Two Helices on RNA Polymerase Subunit F: Predicting the Effect of a Substitution

The target is DNA-directed RNA polymerase subunit F from Candidatus Lokiarchaeota archaeon, possibly one domain of it. The binder is a 65-residue minibinder. Every structure and every outcome below is computed from modelled complexes; none is measured, and whether any design really binds is unknown.

Target sequence: MISFHKKIIDEEILTLAEVKKILDKRSDGDPEELSYLQKMTYNYVNDFSKLSLEDTLKFRDELMSEFDIPIEIATQMVNFRDLPEVIQELDIFFKKTSVRLSKEQKEKLLEVILKYKEKMEDFE
Starting design: GSEEMEELEKDVAEFAENIQEMRALLKEGSAEAKEKFWDLQRASLRGTAKVVRLMELEDEEAAAQ

The binder lays two helices against the target. On helix 1, V12, F15, A16, I19 and M22 face the target's L37, M40, T41 and Y44, while R23 reaches N43 and D47. On helix 2, W38 sits among the target's Q76, M77, F80, I92 and F93. Further along, L45, T48, V52 and M55 cover a greasy strip that includes I13, V19, I22 and L23. Charged binder residues ring this core: E35 pairs with K95, D39 with K96, R46 with E72 and D59 with R26.

Each mutant is compared with the working design, which at the outset is the starting design. A mutant becomes the working design only if it ranks higher.

Problem: On helix 2, R46 packs on the target's I13 and forms a salt bridge with E72, and V52 packs on I22. What happens with R46H and V52E together?

Solution: The mutant ranks lower, and the working design stays. H46 keeps I13 and hydrogen-bonds to the backbone of E12, but the salt bridge is gone. E52 lies against L14 and I22. An acid beside two greasy residues is a likely cost, though the pair cannot be separated.

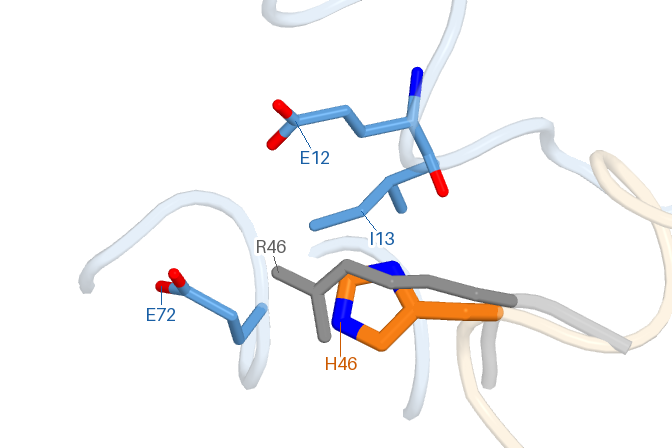
R46H in close-up, with the old side chain gray, the new one orange and the target's E12, I13 and E72 blue. Dashes in these pictures mark polar contacts in a single prediction; some don't hold up in repeat predictions, and the text doesn't count them.

Problem: R23, on helix 1, forms a salt bridge with the target's D47 and hydrogen-bonds to the backbone of N43. Does R23H matter?

Solution: It ranks level with the working design, which is kept. H23 still hydrogen-bonds to D47 but no longer reaches N43. Keeping a polar link to D47 may be enough here.

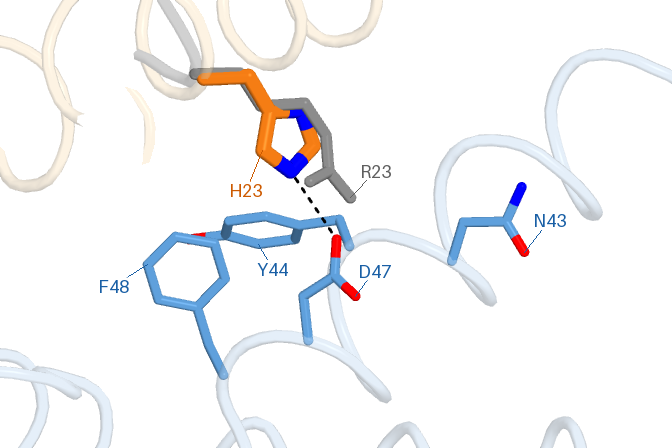
R23H beside the target's N43, Y44, D47 and F48.

Problem: E56, late in helix 2, has no steady contact with the target. What does E56S do?

Solution: The prediction hardly moves, and the substitution is not carried forward. S56 makes no steady contact either, so a null result is unsurprising.

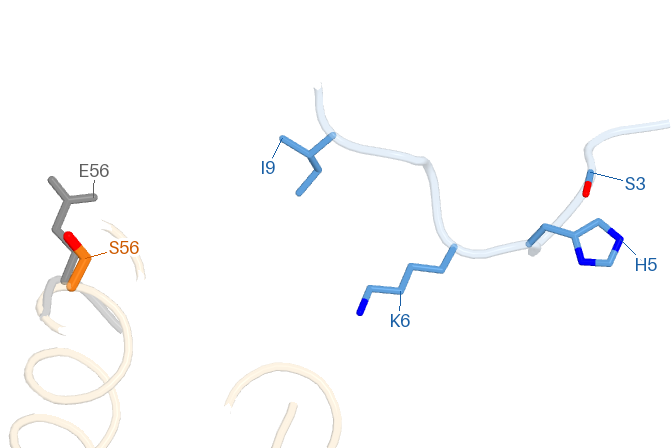
E56S, with the nearby target residues S3, H5, K6 and I9.

Problem: R53 packs on the target's I9, and E58 only grazes Q38; both are on helix 2. What follows from R53Q with E58D?

Solution: No real change is predicted, so the working design stands. Q53 has only a faint touch on K6 and I9, and D58 has no steady contact. Both positions seem to lie at the margin, where small losses cost little.

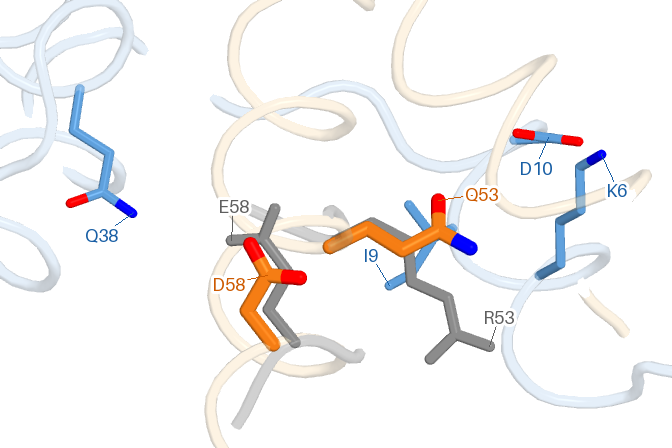
R53Q and E58D, shown with the target's K6, I9, D10 and Q38.

Problem: E35, near the start of helix 2, packs on the target's K95 and pairs with its charge. E56 still touches nothing steadily. How does E35V with E56D fare?

Solution: This mutant and the working design rank about equally, and the latter is retained. V35 gives up the salt bridge and packs on I92 instead, while D56 remains idle. The greasy contact may offset the lost charge pair.

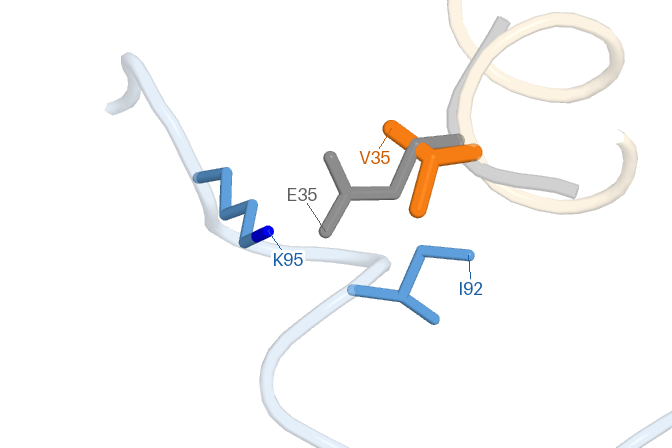
E35V near the target's I92 and K95.

Problem: R46 comes up again, now alone, with its packing on I13 and its salt bridge to E72. Can an aromatic ring replace it, as in R46Y?

Solution: The ranking is about the same, so R46 remains. Y46 loses E72 but packs on E11, E12 and I13. The ring's broad surface plausibly makes up for the missing charge pair, even though L45 and R53 each lose a contact nearby.

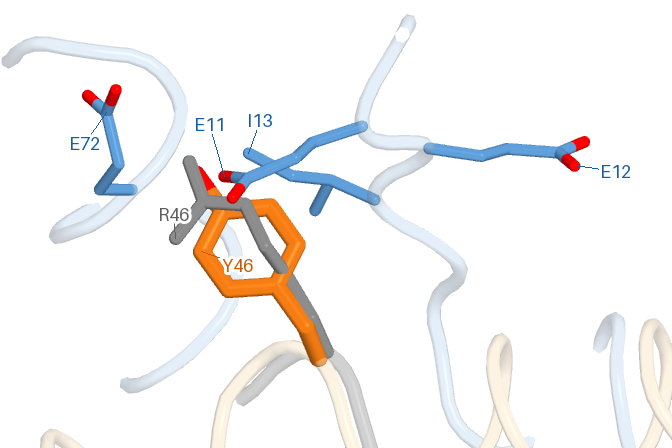
R46Y with the target's E11, E12, I13 and E72.

Problem: Suppose E56, which lacks a steady contact, becomes greasy while E58, which grazes Q38, becomes small: E56L with E58S. Does the added grease help?

Solution: It is predicted neither to stabilize nor to destabilize the complex, and the working design is unchanged. L56 does pack on H5 and I9, while S58 touches nothing steadily. Extra contact at this edge brings no visible gain, and the contacts do not say why.

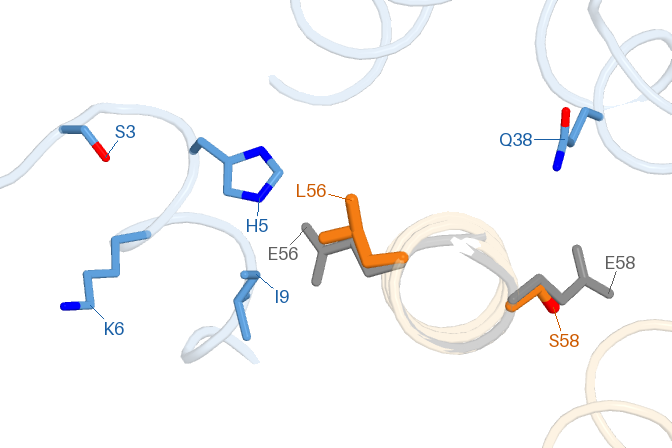
E56L and E58S, drawn with the target's S3, H5, K6, I9 and Q38.

Problem: T48, midway along helix 2, packs on the target's V19. What does the long, charged side chain of T48R do?

Solution: It is predicted to destabilize the complex, so T48 stays. R48 gains contacts of its own, packing on L16 and V19 and hydrogen-bonding to the backbone of L14. Elsewhere, F15 loses Y44, L45 loses T75 and R23 loses N43. A likely reason is that the larger side chain disturbs its neighbours' packing.

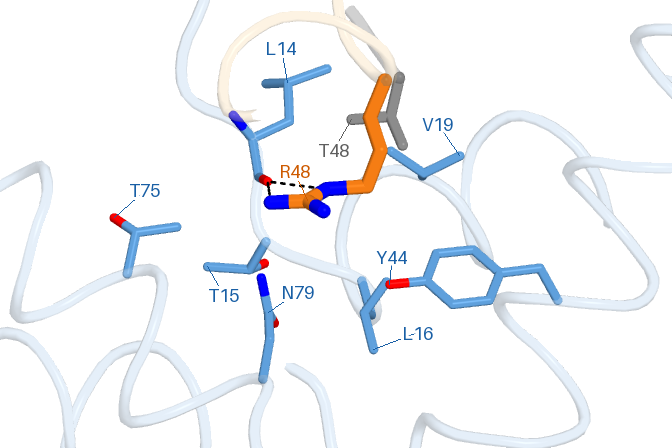
T48R among the target's L14, T15, L16, V19, Y44, T75 and N79.

Problem: E35 pairs with the target's K95. What if its charge is reversed, as in E35K?

Solution: The mutant ranks about level, and E35 is kept. K35 packs on I92 without the salt bridge, and D39 also loses its pairing with K96. Reversing the charge might be expected to hurt beside a lysine, but the prediction shows no clear penalty.

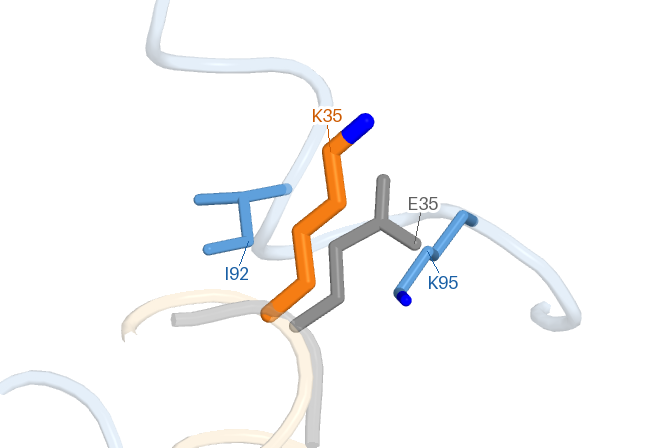
E35K beside the target's I92 and K95.

Problem: R53 packs on the target's I9. What happens when nearly all of its side chain is removed, in R53A?

Solution: The mutant ranks lower, and R53 stays. A53 has no steady contact, and the whole binder shifts: Q20 loses M40, R23 loses N43 and Q41 loses Q76, while K34 gains a salt bridge with D82. Alanine is probably too short to reach I9, whereas glutamine, level earlier, kept a faint touch.

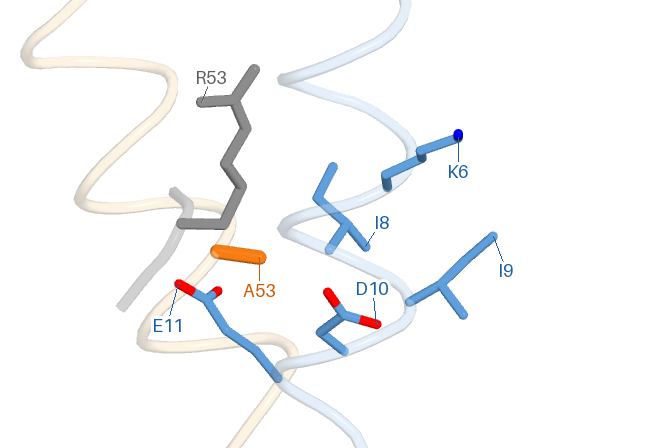
R53A, with the target's K6, I8, I9, D10 and E11.

Problem: E4, near the start of helix 1, has no steady contact with the target. Is E4Q therefore harmless?

Solution: Not according to the prediction, which ranks it lower; E4 is kept. Q4 touches nothing steadily either. Contacts change far away, with Q20 losing M40 and K34 gaining D82, but nothing at position 4 explains the drop.

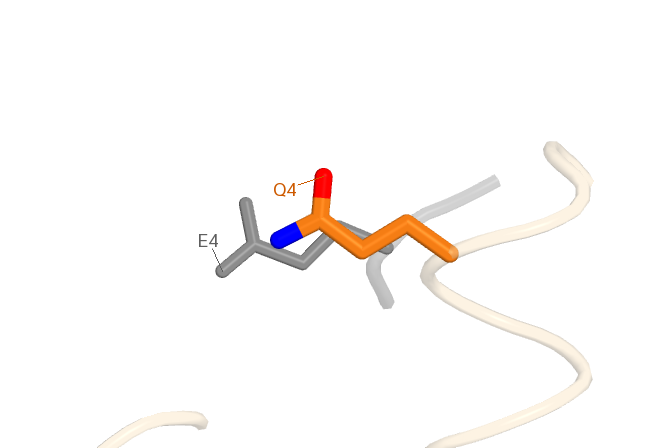
E4Q, with the old binder laid onto the new pose and no target residue close enough to be drawn.

Problem: E7, one turn further along helix 1, also lacks a steady contact. What does the charge reversal E7R do?

Solution: It is predicted to stabilize the complex, and E7R is carried into the working design. R7 forms a salt bridge with the target's D10, and L8 and A49 now pack on D10 too. Opposite charges attract, which probably favours arginine here. R46 loses its bridge to E72 but hydrogen-bonds to the backbone of E11.

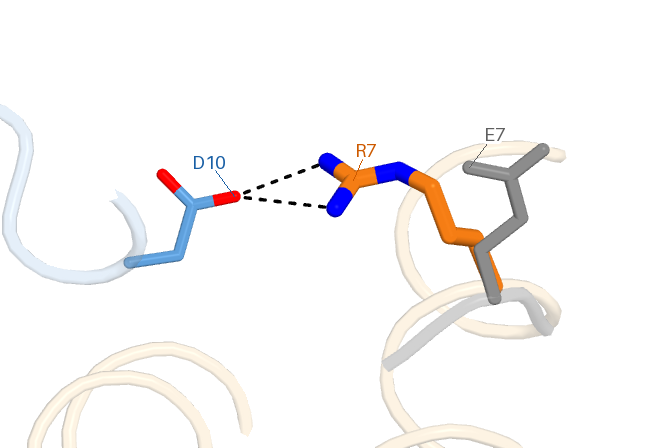
E7R and the target's D10.

Problem: V12, on helix 1, packs on the target's L37. Does the small, polar side chain of V12S weaken the site?

Solution: No meaningful difference is predicted, and V12 remains in the working design. S12 still packs on L37, so this spot appears to tolerate a smaller, more polar residue.

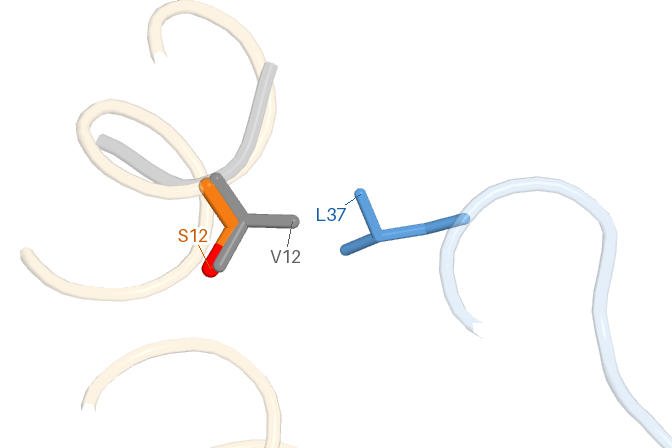
V12S against the target's L37.

Problem: In the working design, L45 packs on the target's E72, T75 and Q76, while its neighbour R46 packs on E11 and I13 and hydrogen-bonds to the backbone of E11. What do L45V and R46K do together?

Solution: The pair ranks lower and is dropped. V45 keeps only Q76, and K46 keeps only I13. R7 also loses its salt bridge with D10. Shortening L45 probably gives up useful packing, but R46K may share the blame.

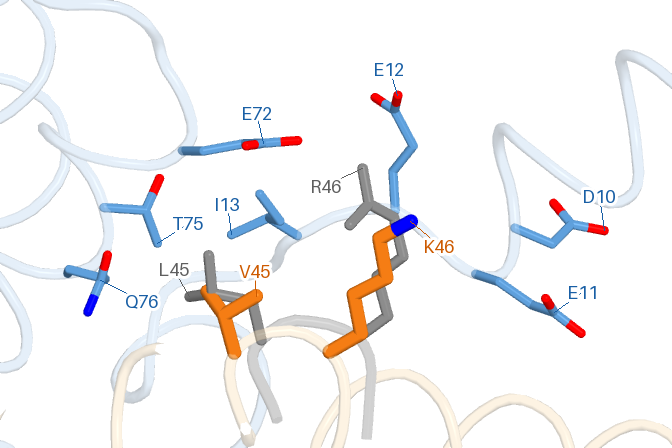
L45V and R46K, with the target's D10, E11, E12, I13, E72, T75 and Q76.

Problem: L26, near the end of helix 1, packs on the target's F48. What does the smaller, more polar L26T do?

Solution: It ranks about where the working design does, and L26 is retained. T26 merely grazes F48, while K34 gains packing on D82 and W38 gains I73. Those gains may balance the thinner contact.

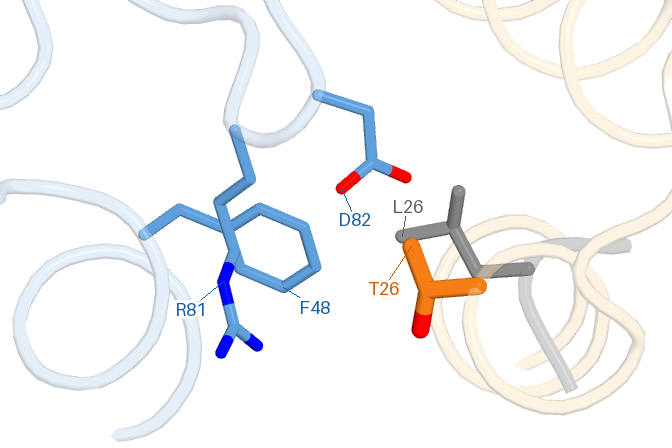
L26T near the target's F48, R81 and D82.

Problem: R23 holds the target's D47 by a salt bridge and the backbone of N43 by a hydrogen bond, while E56 now grazes K6 and I9. What if both lose those features, in R23M with E56D?

Solution: The outcome is about even, and neither substitution is kept. M23 trades its polar links for packing on Y44 and F48, and D56 has no steady contact. Greasy packing may compensate for the lost polar links at position 23.

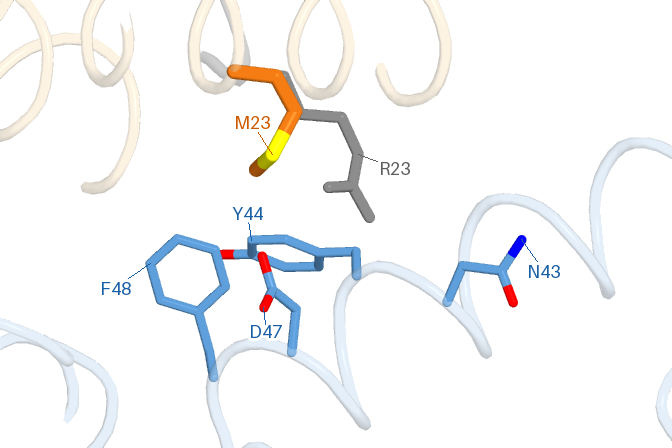
R23M beside the target's N43, Y44, D47 and F48.

Problem: Take R23 with the same polar links, and F37, on helix 2, packing on the target's F48 and F80. What happens with R23Q and F37L together?

Solution: The mutant ranks higher, and both substitutions join E7R in the working design. Q23 keeps a hydrogen bond to D47, and L37 still packs on F48 and F80. R46 regains its salt bridge with E72, and L26 adds R81. Leucine may suit the greasy patch as well as phenylalanine does, but the gain cannot be assigned to either substitution.

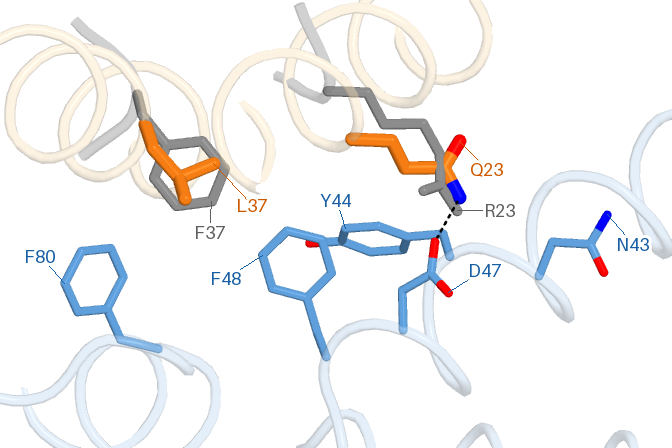
R23Q and F37L, with the target's N43, Y44, D47, F48 and F80.

Problem: T48 now packs on the target's V19 and Y44. Would an aromatic side chain do better, in T48Y?

Solution: It ranks lower, and T48 stays. Y48 packs on L16, V19, T41, Y44 and V45, yet F15 loses Y44 and Q23 loses D47. As with arginine here, bulk probably disrupts the surrounding fit despite the added contacts.

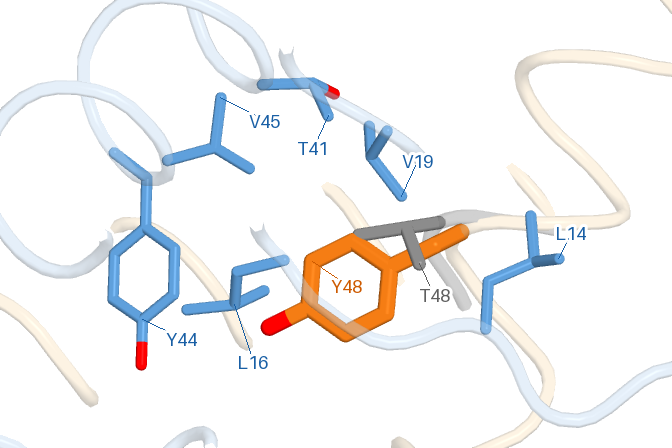
T48Y among the target's L14, L16, V19, T41, Y44 and V45.

Problem: L45 packs on the target's I13, E72 and Q76, and M55, further along helix 2, packs on L23, R26 and Q38. What if both are trimmed, in L45V with M55V?

Solution: The complex is predicted to be strongly destabilized, and the working design stands. V45 keeps only Q76, and V55 loses L23. W38 and R42 also lose their hydrogen bonds to Q76. Less greasy bulk at two places is a likely cause, though their shares are unknown.

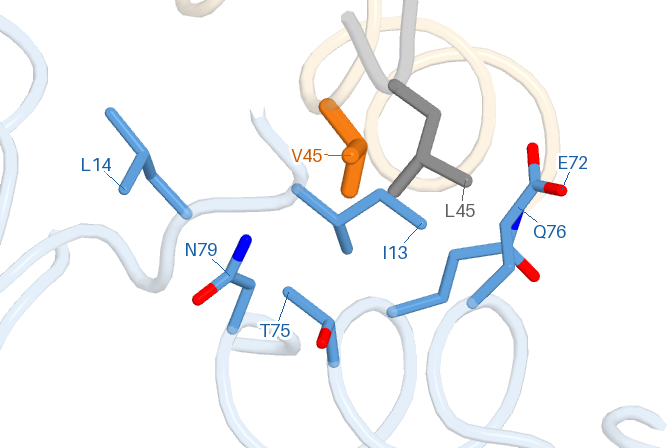
L45V, with the target's I13, L14, E72, T75, Q76 and N79.

The best design is therefore the start plus E7R, R23Q and F37L. It is predicted to rank far higher than the starting design.

Final design: GSEEMERLEKDVAEFAENIQEMQALLKEGSAEAKEKLWDLQRASLRGTAKVVRLMELEDEEAAAQ

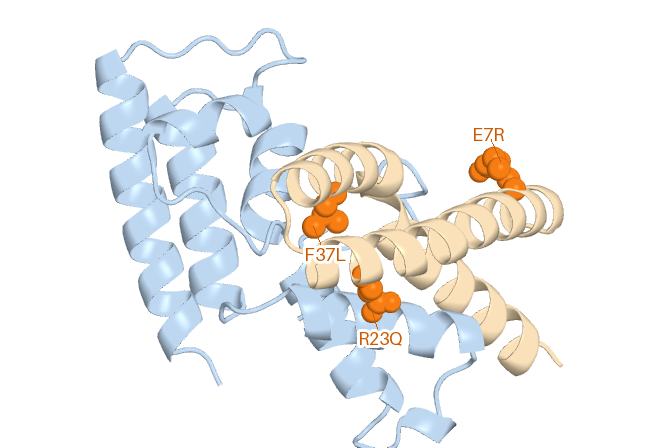
The whole final complex, with the target pale blue, the binder pale orange and the side chains that differ from the start as orange spheres.

What does this target want from a binder? The predictions favor a greasy core with a charged rim. In the modelled interface, W38 fills the site around Q76, F80, I92 and F93, and F15 and I19 cover Y44; none of these three was varied. Position 37 accepts leucine against F48 and F80. Positions 45 and 55 appear to want long greasy side chains, although valine was tried there only in combinations. Position 48 favors a small residue, since both arginine and tyrosine rank lower.

At the rim, a positive charge at position 7 suits D10. Position 23 is flexible: histidine ranks level, methionine does so alongside E56D, and glutamine belongs to a winning pair. Position 53 seems to need some length, as glutamine is tolerated and alanine is not. Position 46 accepts tyrosine, while histidine and lysine appear only in losing pairs. Positions 12, 26, 35 and 56 tolerate the changes tried.

Avoid bulk at 48, alanine at 53 and, more tentatively, an acid at 52 or trimmed side chains at 45 and 55. Leave E4 alone too, though its effect is unexplained. More contacts do not guarantee a higher rank, as T48Y shows.